# Minibinder variants against a Bacteroidales cysteine methyltransferase

Target, a cysteine methyltransferase from Bacteroidales (possibly one domain of it): MKLPENFFSEVYDVVRQIPEGKVSTYGMVARLVGFPNHFRLVARALASLPDDHDLPAWRVVNAQGRTAPNWPGQQRMLEAEGVRFRRPGYVHLESACWNPFE

Starting minibinder: MEEELRRRLRELWRELVDLGGEGIEPPEELRAALRRAMRSAEELKRADAEERIRILREAIADLERVLPEIRREIARQRAERARQ

Folding the sequences together gives this model.
């Protein structure tokens, strides 16, 4: 499957919509932009953001709810928004997973 | 009434997302439907109560119209893969 030229910007558009107190996953973001098999490229798109970006990249976790291991502040930022963790490093996805039609 | 419409839309949206993960190559109609649904979700955030009902009804009607063709295309892809 050939990716559109603006795949990264479509990823950013979805991530911008994730509200405070909610999370999504790399796999779900990939599904939402219509390229469900490219969840690793979603991670690359978020890693490509400049340090001064305004996107809520901390609200994206993996399929198990795991925060990025090289980003210890991610959990603190999510907890400050009211996101529950089922154990250190793992978001309680059942309560925190974003559904745009809530 | 609004909660029932939201429940119906969440069900349809969930099916659309699931269908997208079942195909090797999601059809453009599926991608376009996802984009329309996401725009509707943004509109709902700014809408008053009367407008929310209209937006929900329109989004539901849109998905109900397009899902049958999307289901058929995904089923066709799955049948073709099974023969390989």
């Amino acid at each position: 499957m050939k990716l559109p030229e603006n795949f990264f910007s479509e990823v950013y558009d979805v991530v911008r919509q994730i509200p405070e107190g909610k999370v999504s996953t790399y796999g779900m973001v990939a599904r939402l932009v219509g390229f469900p098999n490219h969840f690793r490229l979603v991670a690359r798109a978020l890693a490509s953001l400049p340090d001064d970006h305004d996107l809520p990249a901390w609200r994206v976790v993996n399929a198990q709810g795991r925060t990025a291991p090289n980003w210890p502040g991610q959990q603190r930022m999510l907890e400050a928004e009211g996101v529950r963790f089922r154990r250190p490093g793992y978001v309680h996805l059942e309560s925190a997973c974003w559904n745009p039609f809530e | 009434m609004e909660e029932e419409l939201r429940r119906r839309l969440r069900e349809l949206w969930r099916e659309l997302v699931d269908l997208g993960g079942e195909g090797i190559e999601p059809p453009e109609e599926l991608r376009a439907a996802l984009r329309r649904a996401m725009r509707s979700a943004e509109e709902l955030k700014r809408a008053d109560a009367e407008e929310r009902i209209r937006i929900l009804r329109e989004a539901i009607a849109d998905l109900e119209r397009v899902l049958p063709e999307i289901r058929r295309e995904i089923a066709r892809q799955r049948a073709e893969r099974a023969r390989q």

Every statement about binding here comes from evaluating a predicted interface, so structures and outcomes alike were computed, not measured.

## 1. M38Q+E42D

On the binder's second helix, M38 lay against target W98 and P100, and E42 against target Q17. Computed binding went down sharply, and no reliable pose emerged. Glutamine probably suited the nonpolar patch poorly, though the shorter aspartate may also have contributed.

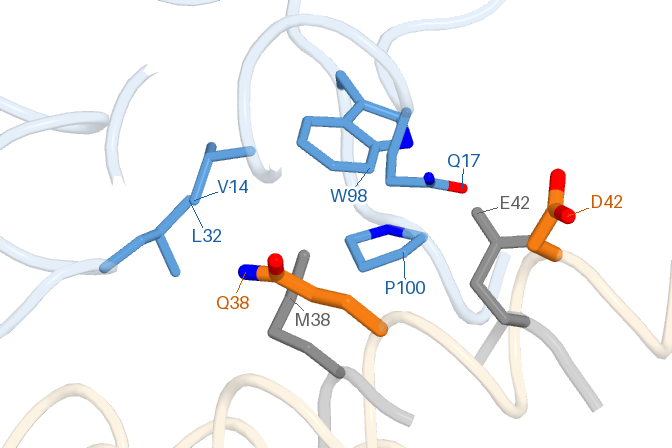
M38Q+E42D near target Q17, W98 and P100, with old side chains gray, new ones orange and target residues blue. These views use one predicted model apiece and draw its polar contacts as dashes; a bond that most other predictions lack is treated as absent in the text.

## 2. V17E+K45S

V17, on the binder's first helix, touched target M28 and R31, while K45 hydrogen-bonded to the backbone of target Q17. The pair was predicted to impair binding severely, leaving the binder's placement uncertain. Burying a carboxylate beside methionine could have been costly, as could shortening the lysine.

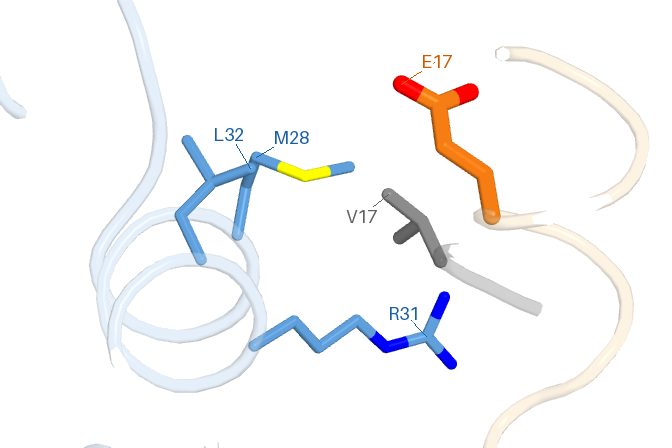
V17E laid onto the baseline pose, near target M28, R31 and L32.

## 3. M38W+K45R

These edits enlarged the binder residues meeting target W98, P100 and Q17. They were predicted to diminish binding. With no dependable pose, crowding by the indole was only a guess.

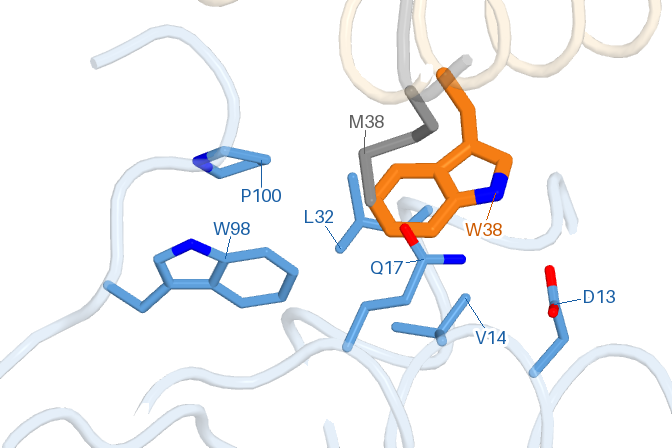
M38W among target Q17, L32, W98 and P100.

## 4. L9P+M38L

Binder L9 rested on target F101, and M38 on target W98 and P100. Computed binding went up, and this mutant became the baseline. P9 still touched F101, while L38 kept methionine's partners and added target L32. Binder V17 gained a backbone hydrogen bond to target R31, whose salt bridge with binder D18 disappeared. Leucine plausibly fitted the hydrophobic patch better, but the edits were not separated.

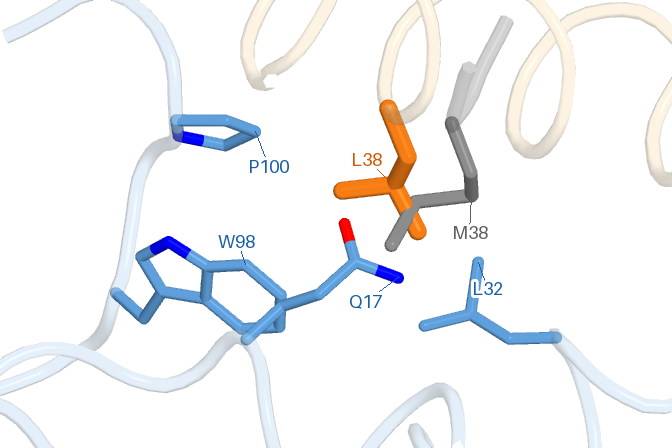
M38L beside target L32, W98 and P100.

## 5. R35M+A41L

Binder R35 formed a salt bridge with target E10 and bonded to the backbone of target L32; A41 sat against target P100 and F101. The edits were predicted to impair binding. M35 reached target V14 and L32, and L41 retained only F101. The added nonpolar contact apparently did not repay the lost polar bonds.

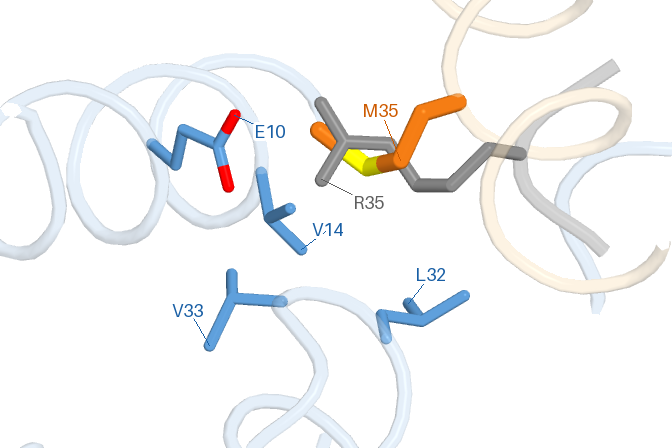
R35M near target E10, V14 and L32.

## 6. R10T+L56F

Binder R10 made a backbone hydrogen bond to target N99 and touched target E102; L56, on the third helix, met target F101. Computed binding fell steeply, with no trustworthy pose. Either edit could have disturbed the fit around the target's C-terminal loop.

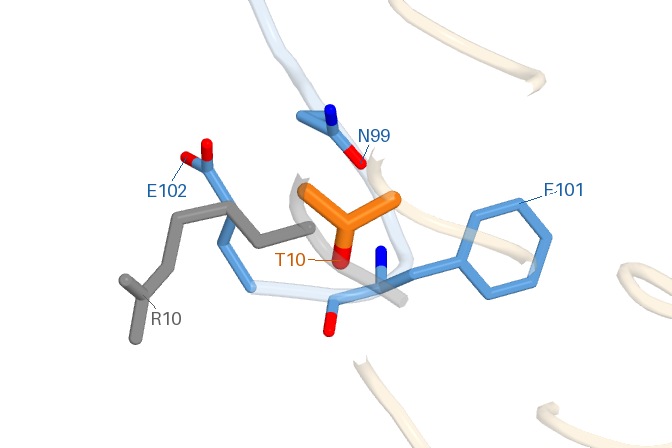
R10T beside target N99, F101 and E102.

## 7. L16Q

Binder L16 had no consistent contact with the target. Glutamine there was predicted to diminish binding greatly. It only grazed target M28 and R31, and binder V17 lost its hydrogen bond. Leucine may have supported the binder's own helical packing.

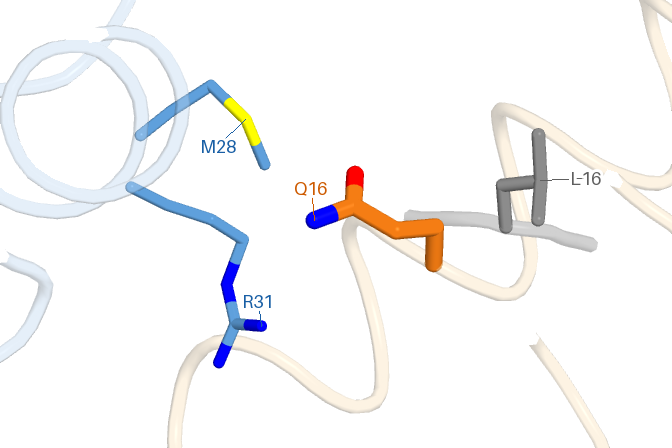
L16Q near target M28 and R31.

## 8. W13K+V17F+G20V

Binder W13 touched target M28, N99 and P100. V17 also met M28 and, like G20, made a backbone hydrogen bond to target R31. Together the edits were predicted to boost binding, and they were carried forward. In a shifted pose, K13 met target F101, F17 spanned target M28, R31, L32 and F101, and V20 covered target R31 and P36. Extra nonpolar contact was a likely reason, though no single edit could yet be credited.

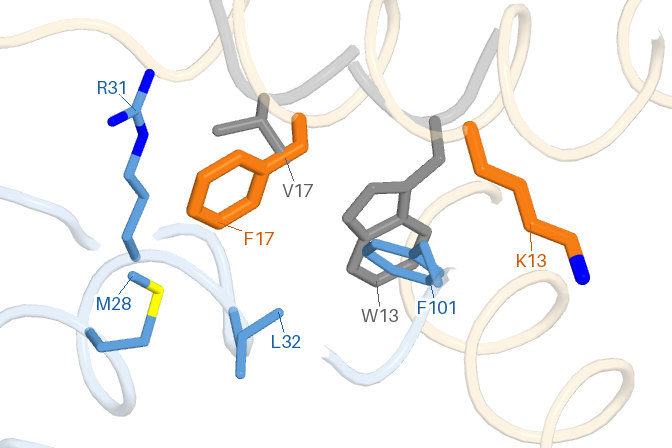
W13K+V17F near target M28, R31, L32 and F101, with the old binder laid onto the new pose.

## 9. R10K+E22Q+L38E

Binder R10 brushed target F101 and E102, E22 had no steady partner, and L38 nestled against target L32, P100 and F101. Computed binding dropped far below the baseline, and the pose was unresolved. A charge in that hydrophobic patch was the likeliest cause.

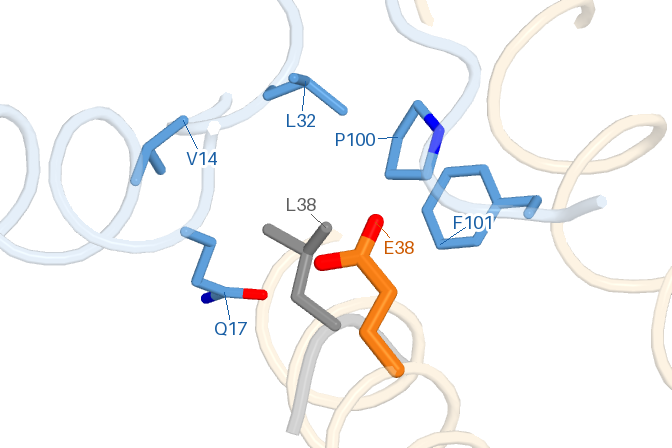
L38E laid onto the baseline pose, among target L32, P100 and F101.

## 10. E25T

E25, in a binder loop, only skimmed target M1. The edit was predicted to impair binding badly and gave no reliable pose. So slight a contact did not explain the loss.

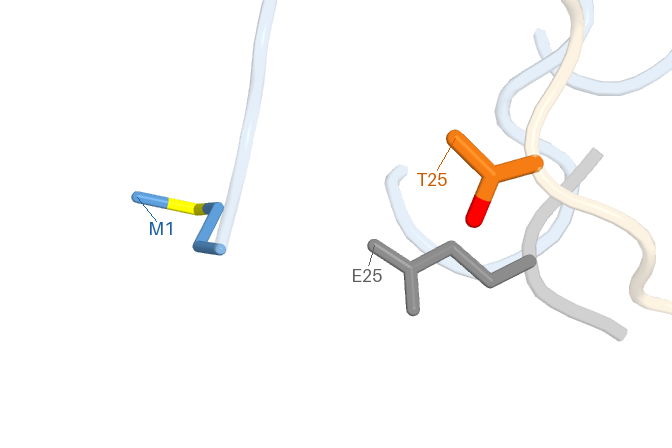
E25T beside target M1.

## 11. K13W+F17V

Binder K13 and F17 shared target F101, with F17 also covering target M28, R31 and L32. Restoring the earlier residues sent computed binding up and set a new baseline. W13 and V17 both touched F101, as did binder A41. This design differed from mutant 4 only by G20V, isolating that edit as favorable, probably through its packing on target R31 and P36.

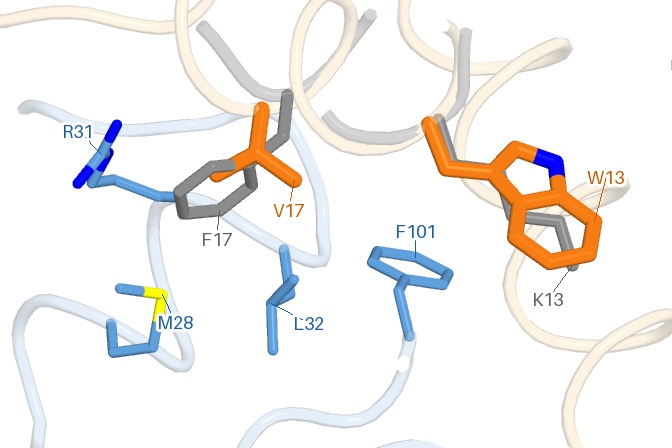
K13W+F17V near target M28, R31, L32 and F101.

## 12. R35H+L38V

Binder R35 paired with target E10, and L38 contacted target L32, P100 and F101. Computed binding went down a long way. H35 touched E10 without a salt bridge, and V38 met only target V14. Both replacements seemed too short for the old interactions.

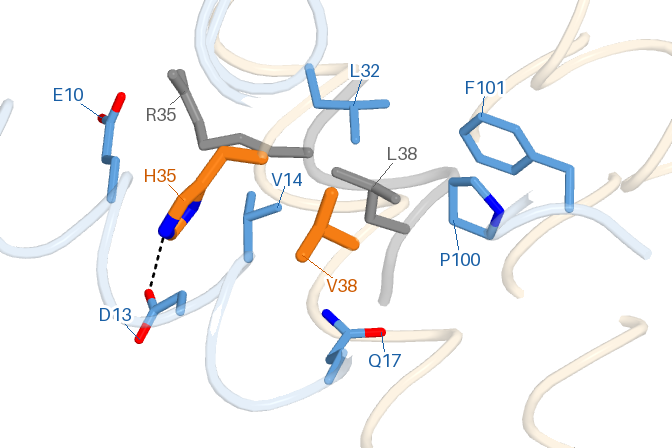
R35H+L38V among target E10, V14, L32, P100 and F101.

## 13. E25R+E42R

Binder E25 lay against target M1, and E42 against target Q17. Reversing both charges was predicted to diminish binding strongly. R42 kept its partner, while R25 scarcely reached M1. Electrostatics may have mattered, since these contacts explained little.

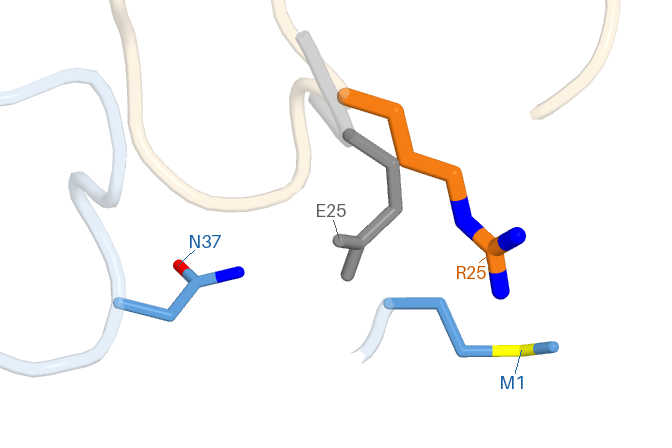
E25R near target M1 and N37.

## 14. R31F+L34S

The binder's R31 lay along target G34 and F35, and its L34 lightly touched target R31, L32 and G34. Computed binding plunged, leaving no credible pose. Phenylalanine may have fitted that loop poorly, or serine may have loosened the second helix.

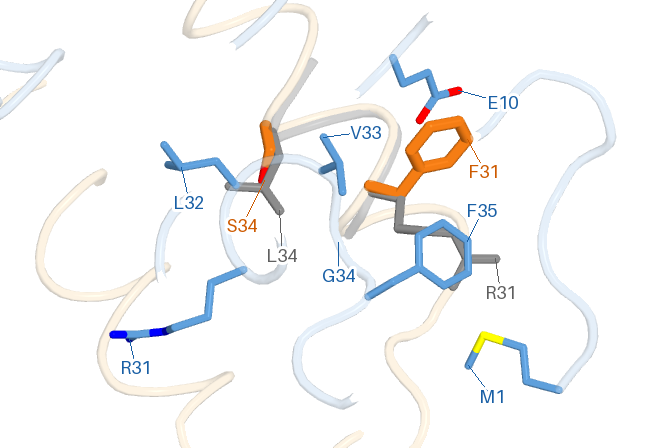
R31F+L34S laid onto the baseline pose, near target L32, G34 and F35.

## 15. P26H+A41W

Binder P26 rested on target P36, and A41 on target F101. This mutant was predicted to impair binding heavily and could not be placed with confidence. Tryptophan may have lacked room, and losing proline may have relaxed the binder's loop.

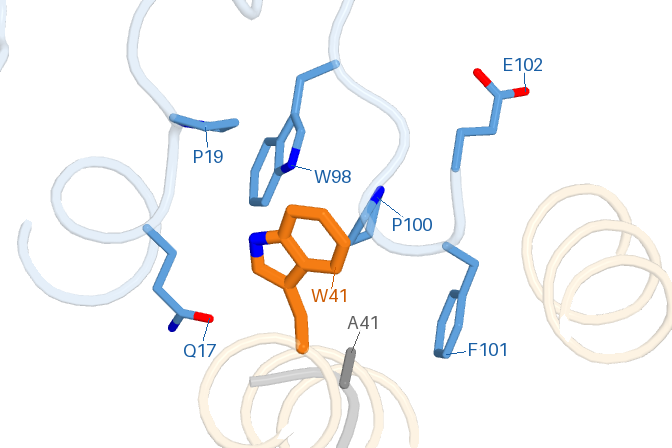
A41W near target W98, P100 and F101.

## 16. R10K+E22D

Binder R10 made glancing contact with target F101 and E102, as E22 did with target N37. Although both charges were conserved, computed binding went down sharply. K10 engaged target N99 and E102, D22 had no stable partner, and binder V17 lost its bond to target R31. The first helix may have settled less favorably.

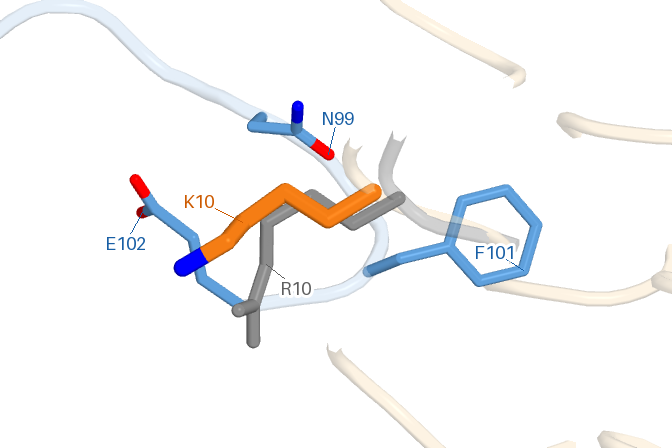
R10K near target N99, F101 and E102, with the old binder laid onto the new pose.

## 17. P9L

Binder P9 no longer held any steady target contact. Returning it to leucine was predicted to improve binding, and the baseline took this edit. L9 met target F101, binder R10 hydrogen-bonded to that residue's backbone, and W13 reached target L32. Leucine probably offered both reach and a more regular helix, which suggested that M38L had driven the gain in mutant 4.

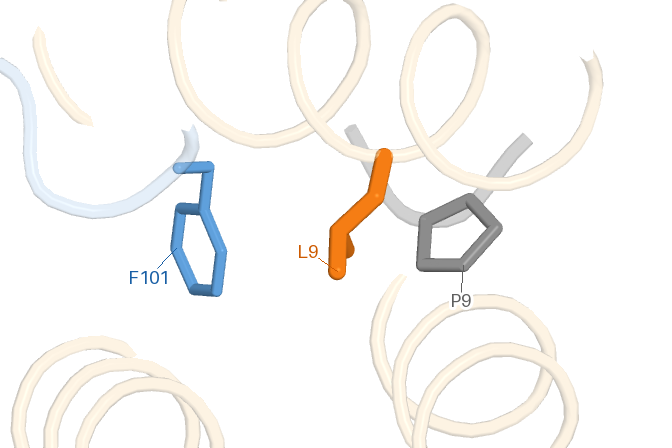
P9L beside target F101.

## 18. G21A+A41K

Binder G21 grazed target R31 and P36, while A41 fitted against target P100 and F101. The edits were predicted to diminish binding markedly. A21 brushed only R31; K41 bonded to the backbone of P100 but lost F101, as did binder L9. The long lysine may have displaced that ring.

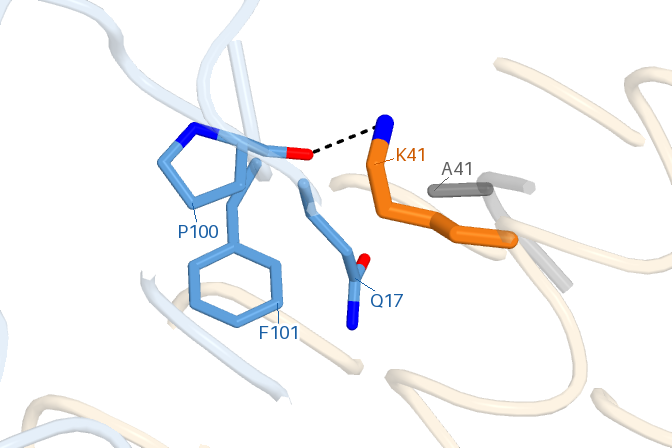
A41K near target Q17, P100 and F101.

## 19. R31K

Binder R31 contacted target G34 and F35, hydrogen-bonding to the glycine's backbone. With lysine, computed binding went down. K31 still touched G34 but lost the bond and F35, suggesting that arginine's broad guanidinium suited this loop better.

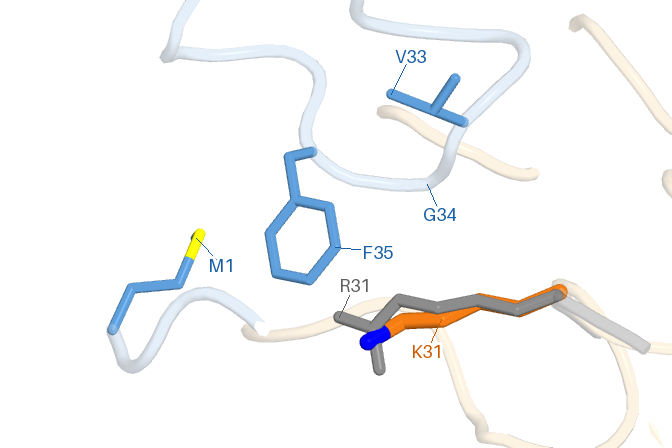
R31K beside target G34 and F35.

## The best design and what the predictions favored

Mutant 17 was the best overall, with predicted binding far above that of the start, from which it differed by G20V+M38L.

Final sequence: MEEELRRRLRELWRELVDLVGEGIEPPEELRAALRRALRSAEELKRADAEERIRILREAIADLERVLPEIRREIARQRAERARQ

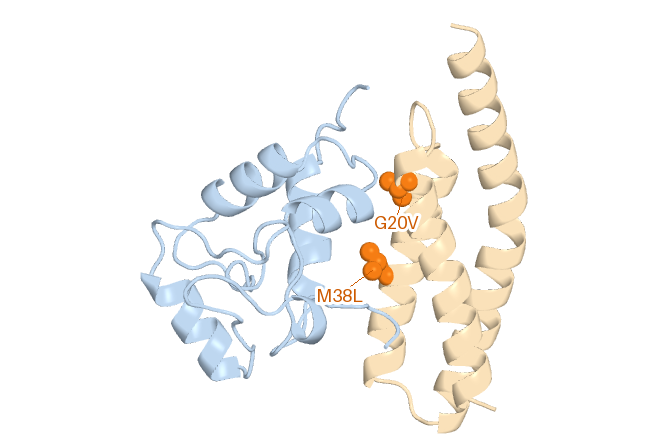
The final complex, with the target pale blue, the binder pale orange and the G20V+M38L side chains as orange spheres.

The predictions favored a largely hydrophobic cradle for target P100 and F101, built from binder L9, W13, A37, L38, A41 and L44. Leucine appeared to suit position 38 and a small residue position 41, although edits at both always came with others. Valines at binder positions 17 and 20 together covered target M28, R31, L32 and P36.

Around this core, the models preferred arginines at binder positions 10 and 31, bonding to the backbones of target F101 and G34, and retained binder E42 and K45 against target Q17. Mutants that put an acid at 17 or 38, enlarged 41 or replaced R35 all fared worse. So did L16Q and E25T, so the predictions also favored keeping binder L16 and E25, despite their sparse contact with the target.